Mutations in a minibinder designed against a DUF4176 domain-containing protein

Target, a DUF4176 domain-containing protein from unclassified Sarcina: MVKWNGLLPLGSIVLLNGSDKRMQIIGQVQADAVTHKVYDYAAVPFPEGYIDENELAMFQHEDIRLINAIGHLDDGEWEALAHLKELRDDLREGRVTVEELLERRGHTNV

Starting binder: SLNFTEEEKKELVKEMIKKLKEFAKKYPGVNKEKIENAIELLESGGLDLNSETKVKLVFYDPEDGEEYELRLSPKQ

Computed backbone of the complex, before any changes:
Amino acid sequence: MVKWNGLLPLGSIVLLNGSDKRMQIIGQVQADAVTHKVYDYAAVPFPEGYIDENELAMFQHEDIRLINAIGHLDDGEWEALAHLKELRDDLREGRVTVEELLERRGHTNV
Amino acid sequence: SLNFTEEEKKELVKEMIKKLKEFAKKYPGVNKEKIENAIELLESGGLDLNSETKVKLVFYDPEDGEEYELRLSPKQ
């Protein structure tokens, strides 16, 4: 498991367990609209980018084998990541429901 | 090279950590949590050193109102 406190920034490029395909993070703390399972990340193949839902991966931080690149990490992105970590913790501890998350975000799958 | 030995990887990690620590000393007003997080990543072996990897951190220094960029790469 890769050690990184909190969530990786948008645009980070990772290798997942069992794969050598580079994946680029395009979203954090994402709910599957059908199963309501919450994932730490949504990512697309790199450098191909978003093609369709079949190529979109959703995974947890512990599924990351190696980090190929850290996305642009200025202080504004660092603050945004801190808020996303709080949201992730709130979801895990039941302070926010998945239904509340989906309502807040306007329901687009990534 | 993108095919570093285990010993070469250890030396690269040492140099990257040194660069992070020197940056933190040079700009004591910047956010040190980002630097500490990067050091932990490097110490854990979590950065892929056999590819053209890039870590780019951007810090705001409230003392002078300027942004400073720190880049880490296994090449050169």

All structures and binding outcomes described here were predicted, and none was measured.

Step 1. The starting binder received N50→D/K54→Y. Loop residue N50 had no stable contact with the target, while K54, in strand 1, formed a backbone hydrogen bond with target I70. Following these mutations, the binder was predicted to bind more strongly, and it became the parent. D50 remained unengaged, but Y54 lay against target A69 and paired its backbone with target N68 and I70. Binder K56 gained backbone bonds to target I70 and L73, and binder D48 a hydrogen bond to target N68. Better strand pairing probably helped, although neither mutation was tested alone.

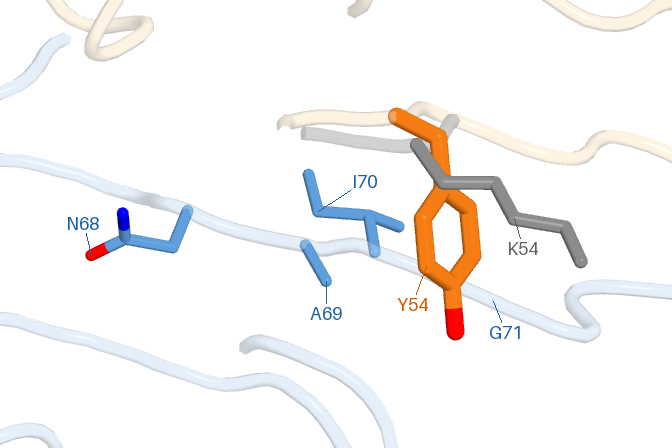
K54→Y with target N68, A69, I70 and G71, showing the old side chain in gray, the new one in orange and target residues in blue. Only one of the repeated predictions is pictured each time, with dashes for its possible hydrogen bonds; only those that persist from model to model count as bonds in the text.

Step 2. L57→I altered a strand 1 leucine that rested on target L73. The mutation lowered predicted affinity, and the parent was retained. I57 still met L73, but the backbone bonds from binder Y54 to target N68 and from binder K56 to target I70 disappeared. Branching closer to the main chain may have disturbed the neighbouring strand pairing.

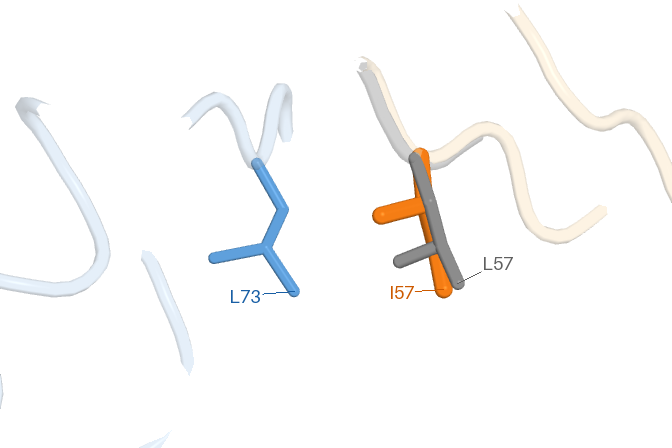
L57→I beside target L73.

Step 3. N31→T replaced a loop asparagine that only grazed target D75 and W78. The variant was expected to bind far less avidly than the parent and was discarded. T31 made no lasting target contact, and binder L47, D48 and Y54 lost interactions with target I67 or N68. The faint contacts of N31 did not explain so large a loss, though it may have helped to shape its loop.

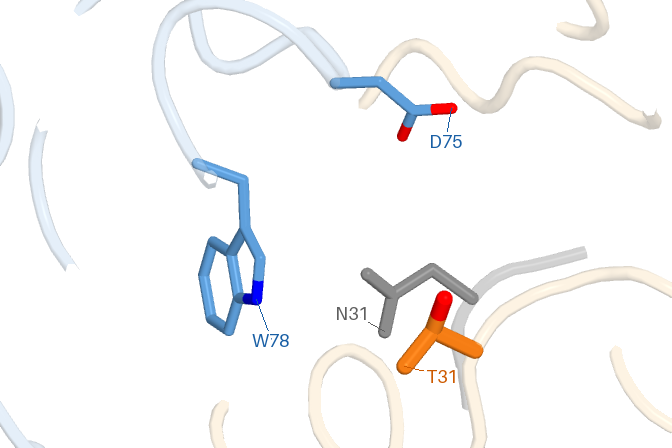
N31→T near target D75 and W78.

Step 4. N37→F changed a helix 2 residue that sat against target W4, N5 and W78 and hydrogen-bonded to the N5 backbone. According to the prediction, this made the binder worse at holding the target, so it was not kept. F37 contacted target W4, L73 and W78 but no longer N5, and binder S44 and Y60 lost their contacts with target K3 and D75, respectively. Aromatic packing apparently did not make up for the amide's hydrogen bond.

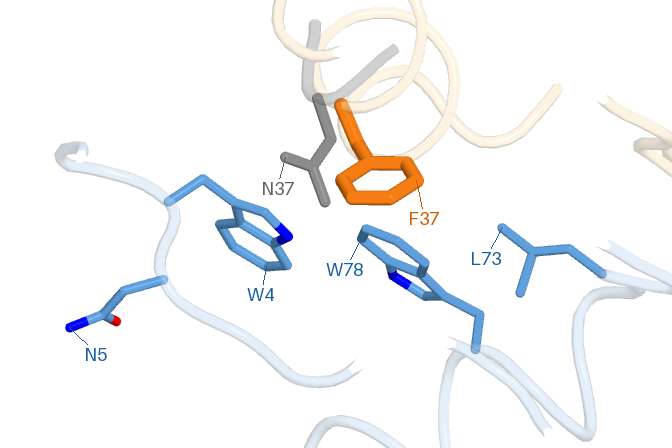
N37→F with target W4, N5, L73 and W78.

Step 5. L47→M exchanged a loop leucine in contact with target I67. After the mutation, modelled binding was stronger, and this variant became the parent. M47 stayed on I67, while binder D48 reached target L15 and binder E33 gained a hydrogen bond to target W78. The flexible, unbranched methionine may have let the loop settle more favorably against the same hydrophobic partner.

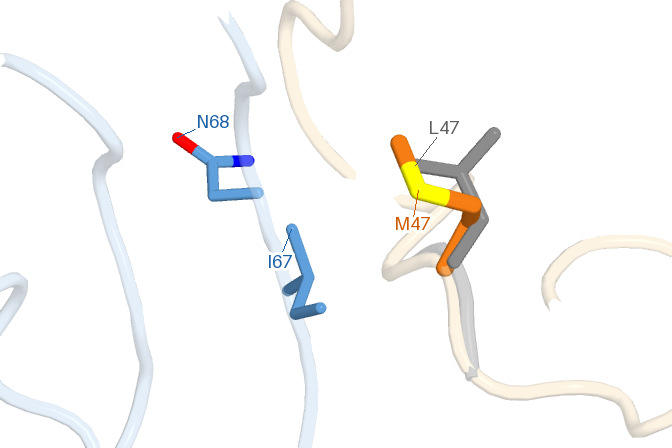
L47→M beside target I67 and N68.

Step 6. V58→Y enlarged a strand 1 residue that touched target H72 and D74 and paired its backbone with target L73. The effect was a large fall in predicted affinity, and the parent stood. Y58 kept these interactions and added packing against L73, but binder K56 lost its contact with target H72 and its backbone bond to target I70. Binder D48 also left target L15. The bulky ring probably displaced K56, its neighbour on that face of the strand.

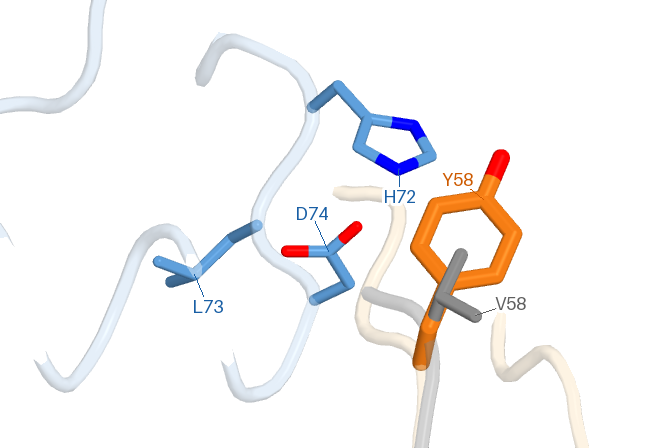
V58→Y with target H72, L73 and D74.

Step 7. N37→L put a nonpolar residue of similar size in place of the asparagine that met target W4, N5 and W78. This variant was predicted to bind much less avidly than the parent and was dropped. It could not be placed reliably on the target, so its contacts were unknown. Together with step 4, the result suggested that position 37 needed a polar group for the target N5 backbone, despite the surrounding tryptophans.

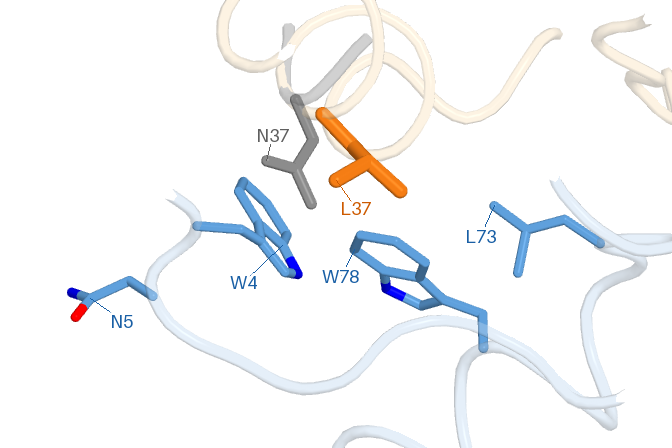
N37→L with target W4, N5, L73 and W78.

Step 8. D48→K reversed the charge of a loop residue that lay against target L15 and L66 and shared a backbone bond with target I67. In the prediction, the binder became better at holding the target, and the mutation was carried forward. K48 preserved those contacts and added a hydrogen bond from its backbone to target N68. Binder D50 now also bonded to N68, although binder V55 left target I70. No salt bridge appeared, so lysine's long aliphatic stem may simply have suited the leucines better than a short carboxylate.

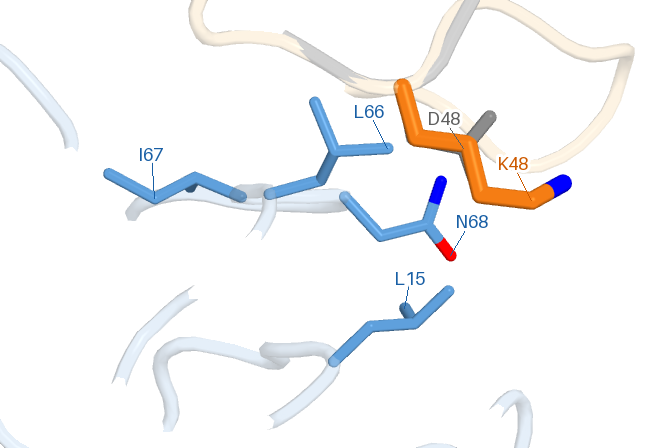
D48→K with target L15, L66, I67 and N68.

Step 9. K34→V/V58→L combined mutations in helix 2 and strand 1. K34 had touched target L73 and W78, hydrogen-bonded to the L73 backbone and formed a salt bridge with target D75; V58 lay along target H72 to D74. Following the pair, the binder was computed to bind far more weakly, and neither was kept. V34 retained only W78, whereas L58 reproduced the valine's contacts. Binder E40 and M47 lost target N5 and I67, respectively. Removing the lysine's polar interactions was a plausible cause, but extra bulk at position 58 could also have contributed.

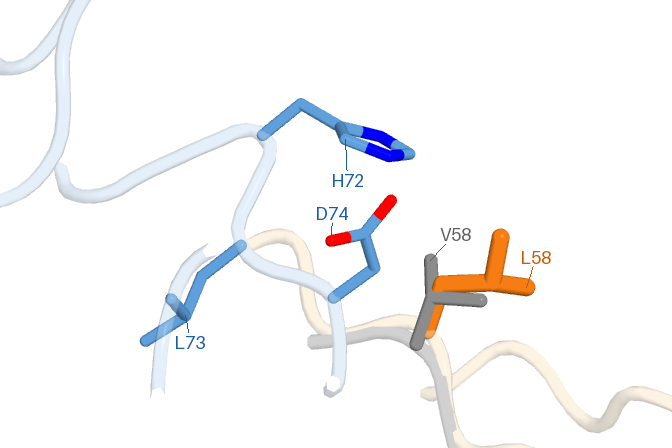
V58→L with target H72, L73 and D74.

Step 10. S44→Q lengthened a helix 2 residue that touched target K3. This left predicted affinity about unchanged, and the parent kept its serine. Q44 maintained the contact and added a hydrogen bond to the K3 backbone. A bond so near the target's N terminus may have offered little advantage over bonding to water.

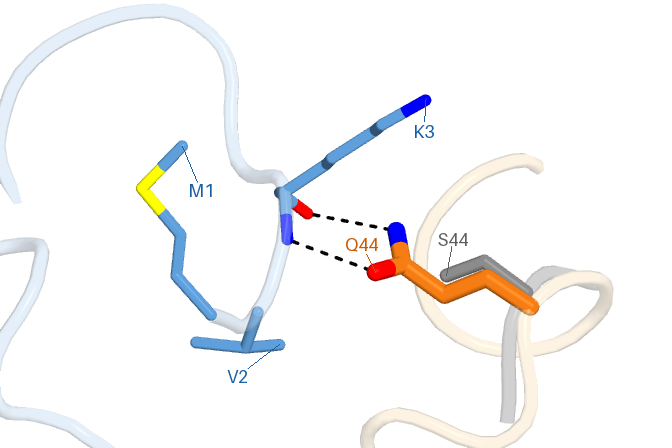
S44→Q near target M1, V2 and K3.

Step 11. L41→Y replaced the helix 2 leucine that bridged target W4 and I67. The variant was expected to bind far less avidly than the parent and was set aside. No dependable binding arrangement emerged. Tyrosine was probably too large, or its hydroxyl too polar, for this hydrophobic site.

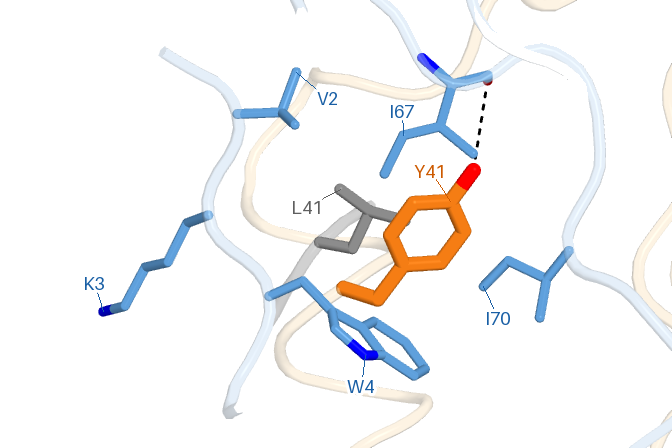
L41→Y with target V2, K3, W4, I67 and I70.

Step 12. K56→R changed a strand 1 residue that leaned on target H72 and formed backbone bonds with target I70 and L73. By the prediction, the binder was neither better nor worse at holding the target, and lysine was retained. R56 made the same contacts, suggesting that either long, basic side chain could cover H72 while the main chain supplied the hydrogen bonds.

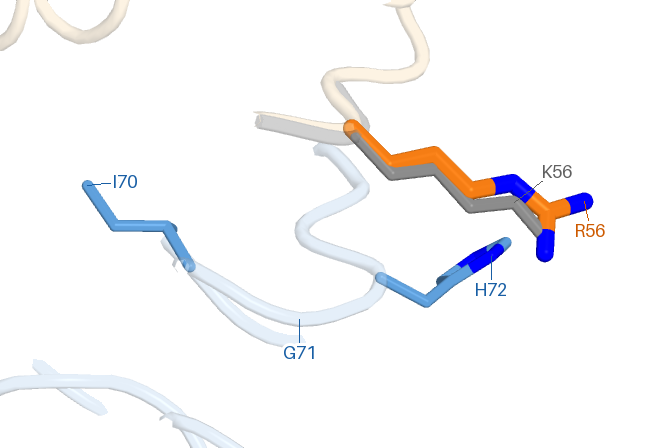
K56→R with target I70, G71 and H72.

Step 13. L41→Q introduced an amide where leucine met target W4 and I67. With this mutation, predicted binding was far weaker, and the parent was kept. The modelled complex was too uncertain to assign contacts. As glutamine and tyrosine had both fared badly, the site seemed to favor a fully nonpolar residue of about leucine's size.

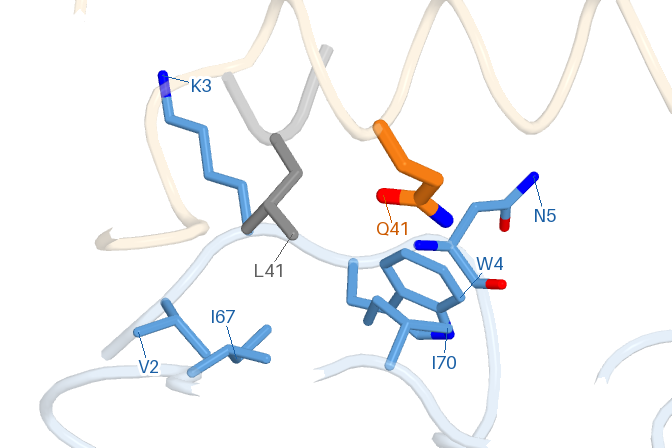
L41→Q with target V2, K3, W4, N5, I67 and I70.

Step 14. M47→L restored the original loop residue in place of the methionine touching target I67. The reversion sharply lowered predicted affinity and was not adopted. L47 still contacted I67, and binder V55 regained target I70, but hydrogen bonds were lost from binder K48 and D50 to target N68 and from binder E33 to target W78. Methionine may therefore have supported the loop arrangement gained in step 8, which would explain why its removal cost more than its introduction had brought.

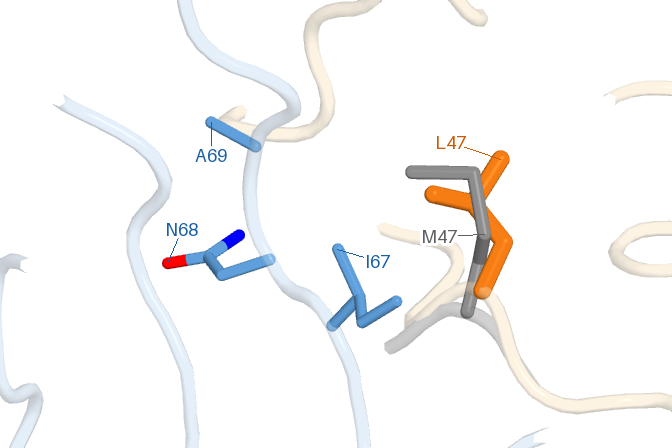
M47→L beside target I67, N68 and A69.

Step 15. K34→N/L41→Q altered helix 2 at the lysine engaging target L73, D75 and W78 and at the leucine spanning target W4 and I67. The double variant was predicted to bind much less avidly than the parent and was discarded. Its position on the target could not be established. L41→Q alone had behaved similarly, so the effect of K34→N remained unknown.

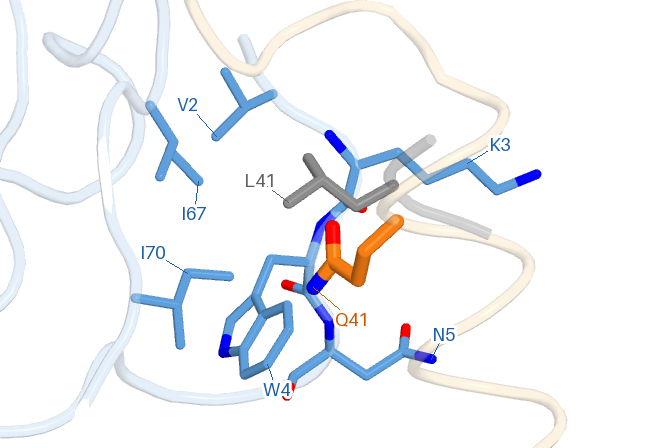
L41→Q, with the variant laid onto the parent's pose, near target V2, K3, W4, N5, I67 and I70.

Step 16. F59→H/Y60→H replaced adjacent aromatic residues in strand 1. F59 only brushed target D75, to which the Y60 backbone was hydrogen-bonded. According to the prediction, the pair made the binder worse at holding the target, and the parent remained. H60 kept the backbone bond, while H59 had no persistent contact. Binder E33, T53 and K56 lost hydrogen bonds to target W78, N68 and I70, respectively, and binder E67 came close to the likewise negative target D74. A shifted strand and charge repulsion may have contributed, but the mutations were not separated.

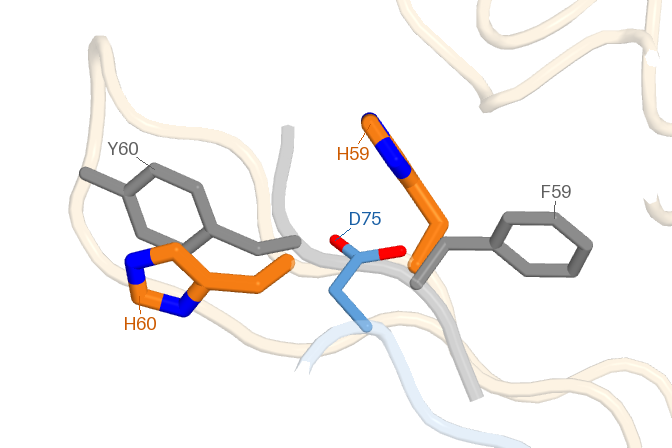
F59→H/Y60→H near target D75.

Step 17. Y60→N changed only the tyrosine whose backbone bonded to target D75. Following the mutation, the binder was predicted to bind more weakly, and tyrosine was retained. N60 preserved that bond, but binder M47 lost target I67 and binder K56 lost its backbone bond to target I70. The local contacts did not explain the decline; the tyrosine ring may have steadied the strand, consistent with step 16.

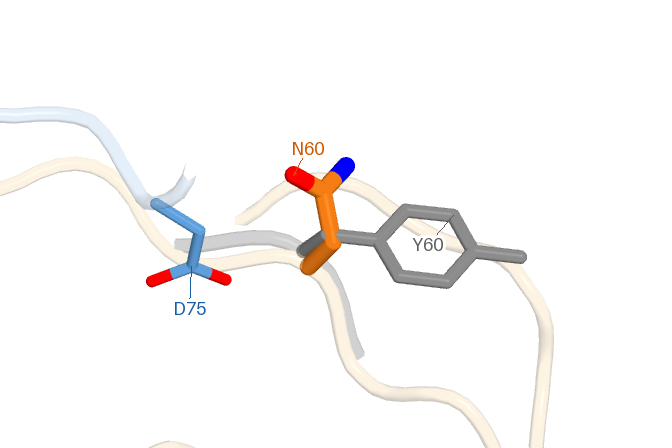
Y60→N near target D75.

The best design was the parent established in step 8, carrying L47→M/D48→K/N50→D/K54→Y. Its interface was modelled with confidence, and it was predicted to bind far more strongly than the starting binder.

Final binder: SLNFTEEEKKELVKEMIKKLKEFAKKYPGVNKEKIENAIELLESGGMKLDSETYVKLVFYDPEDGEEYELRLSPKQ

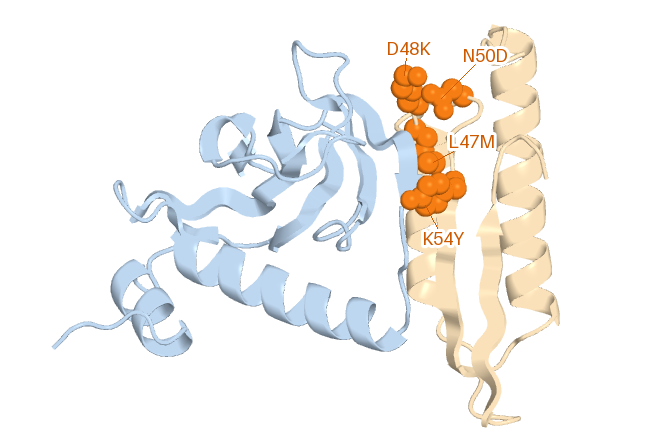
The final complex, with the target in pale blue, the binder in pale orange and side chains that differ from the start as orange spheres.

Overall, the predictions favored a binder whose backbone paired with the target from I67 to L73, through binder G46, K48, Y54, K56 and V58. In the binder's loop, they preferred flexible methionine at 47 against target I67 and long-chained lysine at 48 against target L15 and L66. Binder D50 and Y54, which met target N68 and A69, were favored as a pair. Along the binder's strand, lysine or arginine served at 56, leucine was preferred to isoleucine at 57, and compact valine suited 58.

In binder helix 2, the predictions favored hydrogen-bonding asparagine at 37 for the target N5 backbone, nonpolar leucine at 41 between target W4 and I67, and probably lysine at 34 opposite target D75, although that lysine was never mutated alone. They disfavored hydrophobic replacements at 37, polar or bulky ones at 41 and a large ring at 58. They also favored leaving binder N31, Y60 and possibly F59 in place, even though these side chains made little direct contact with the target.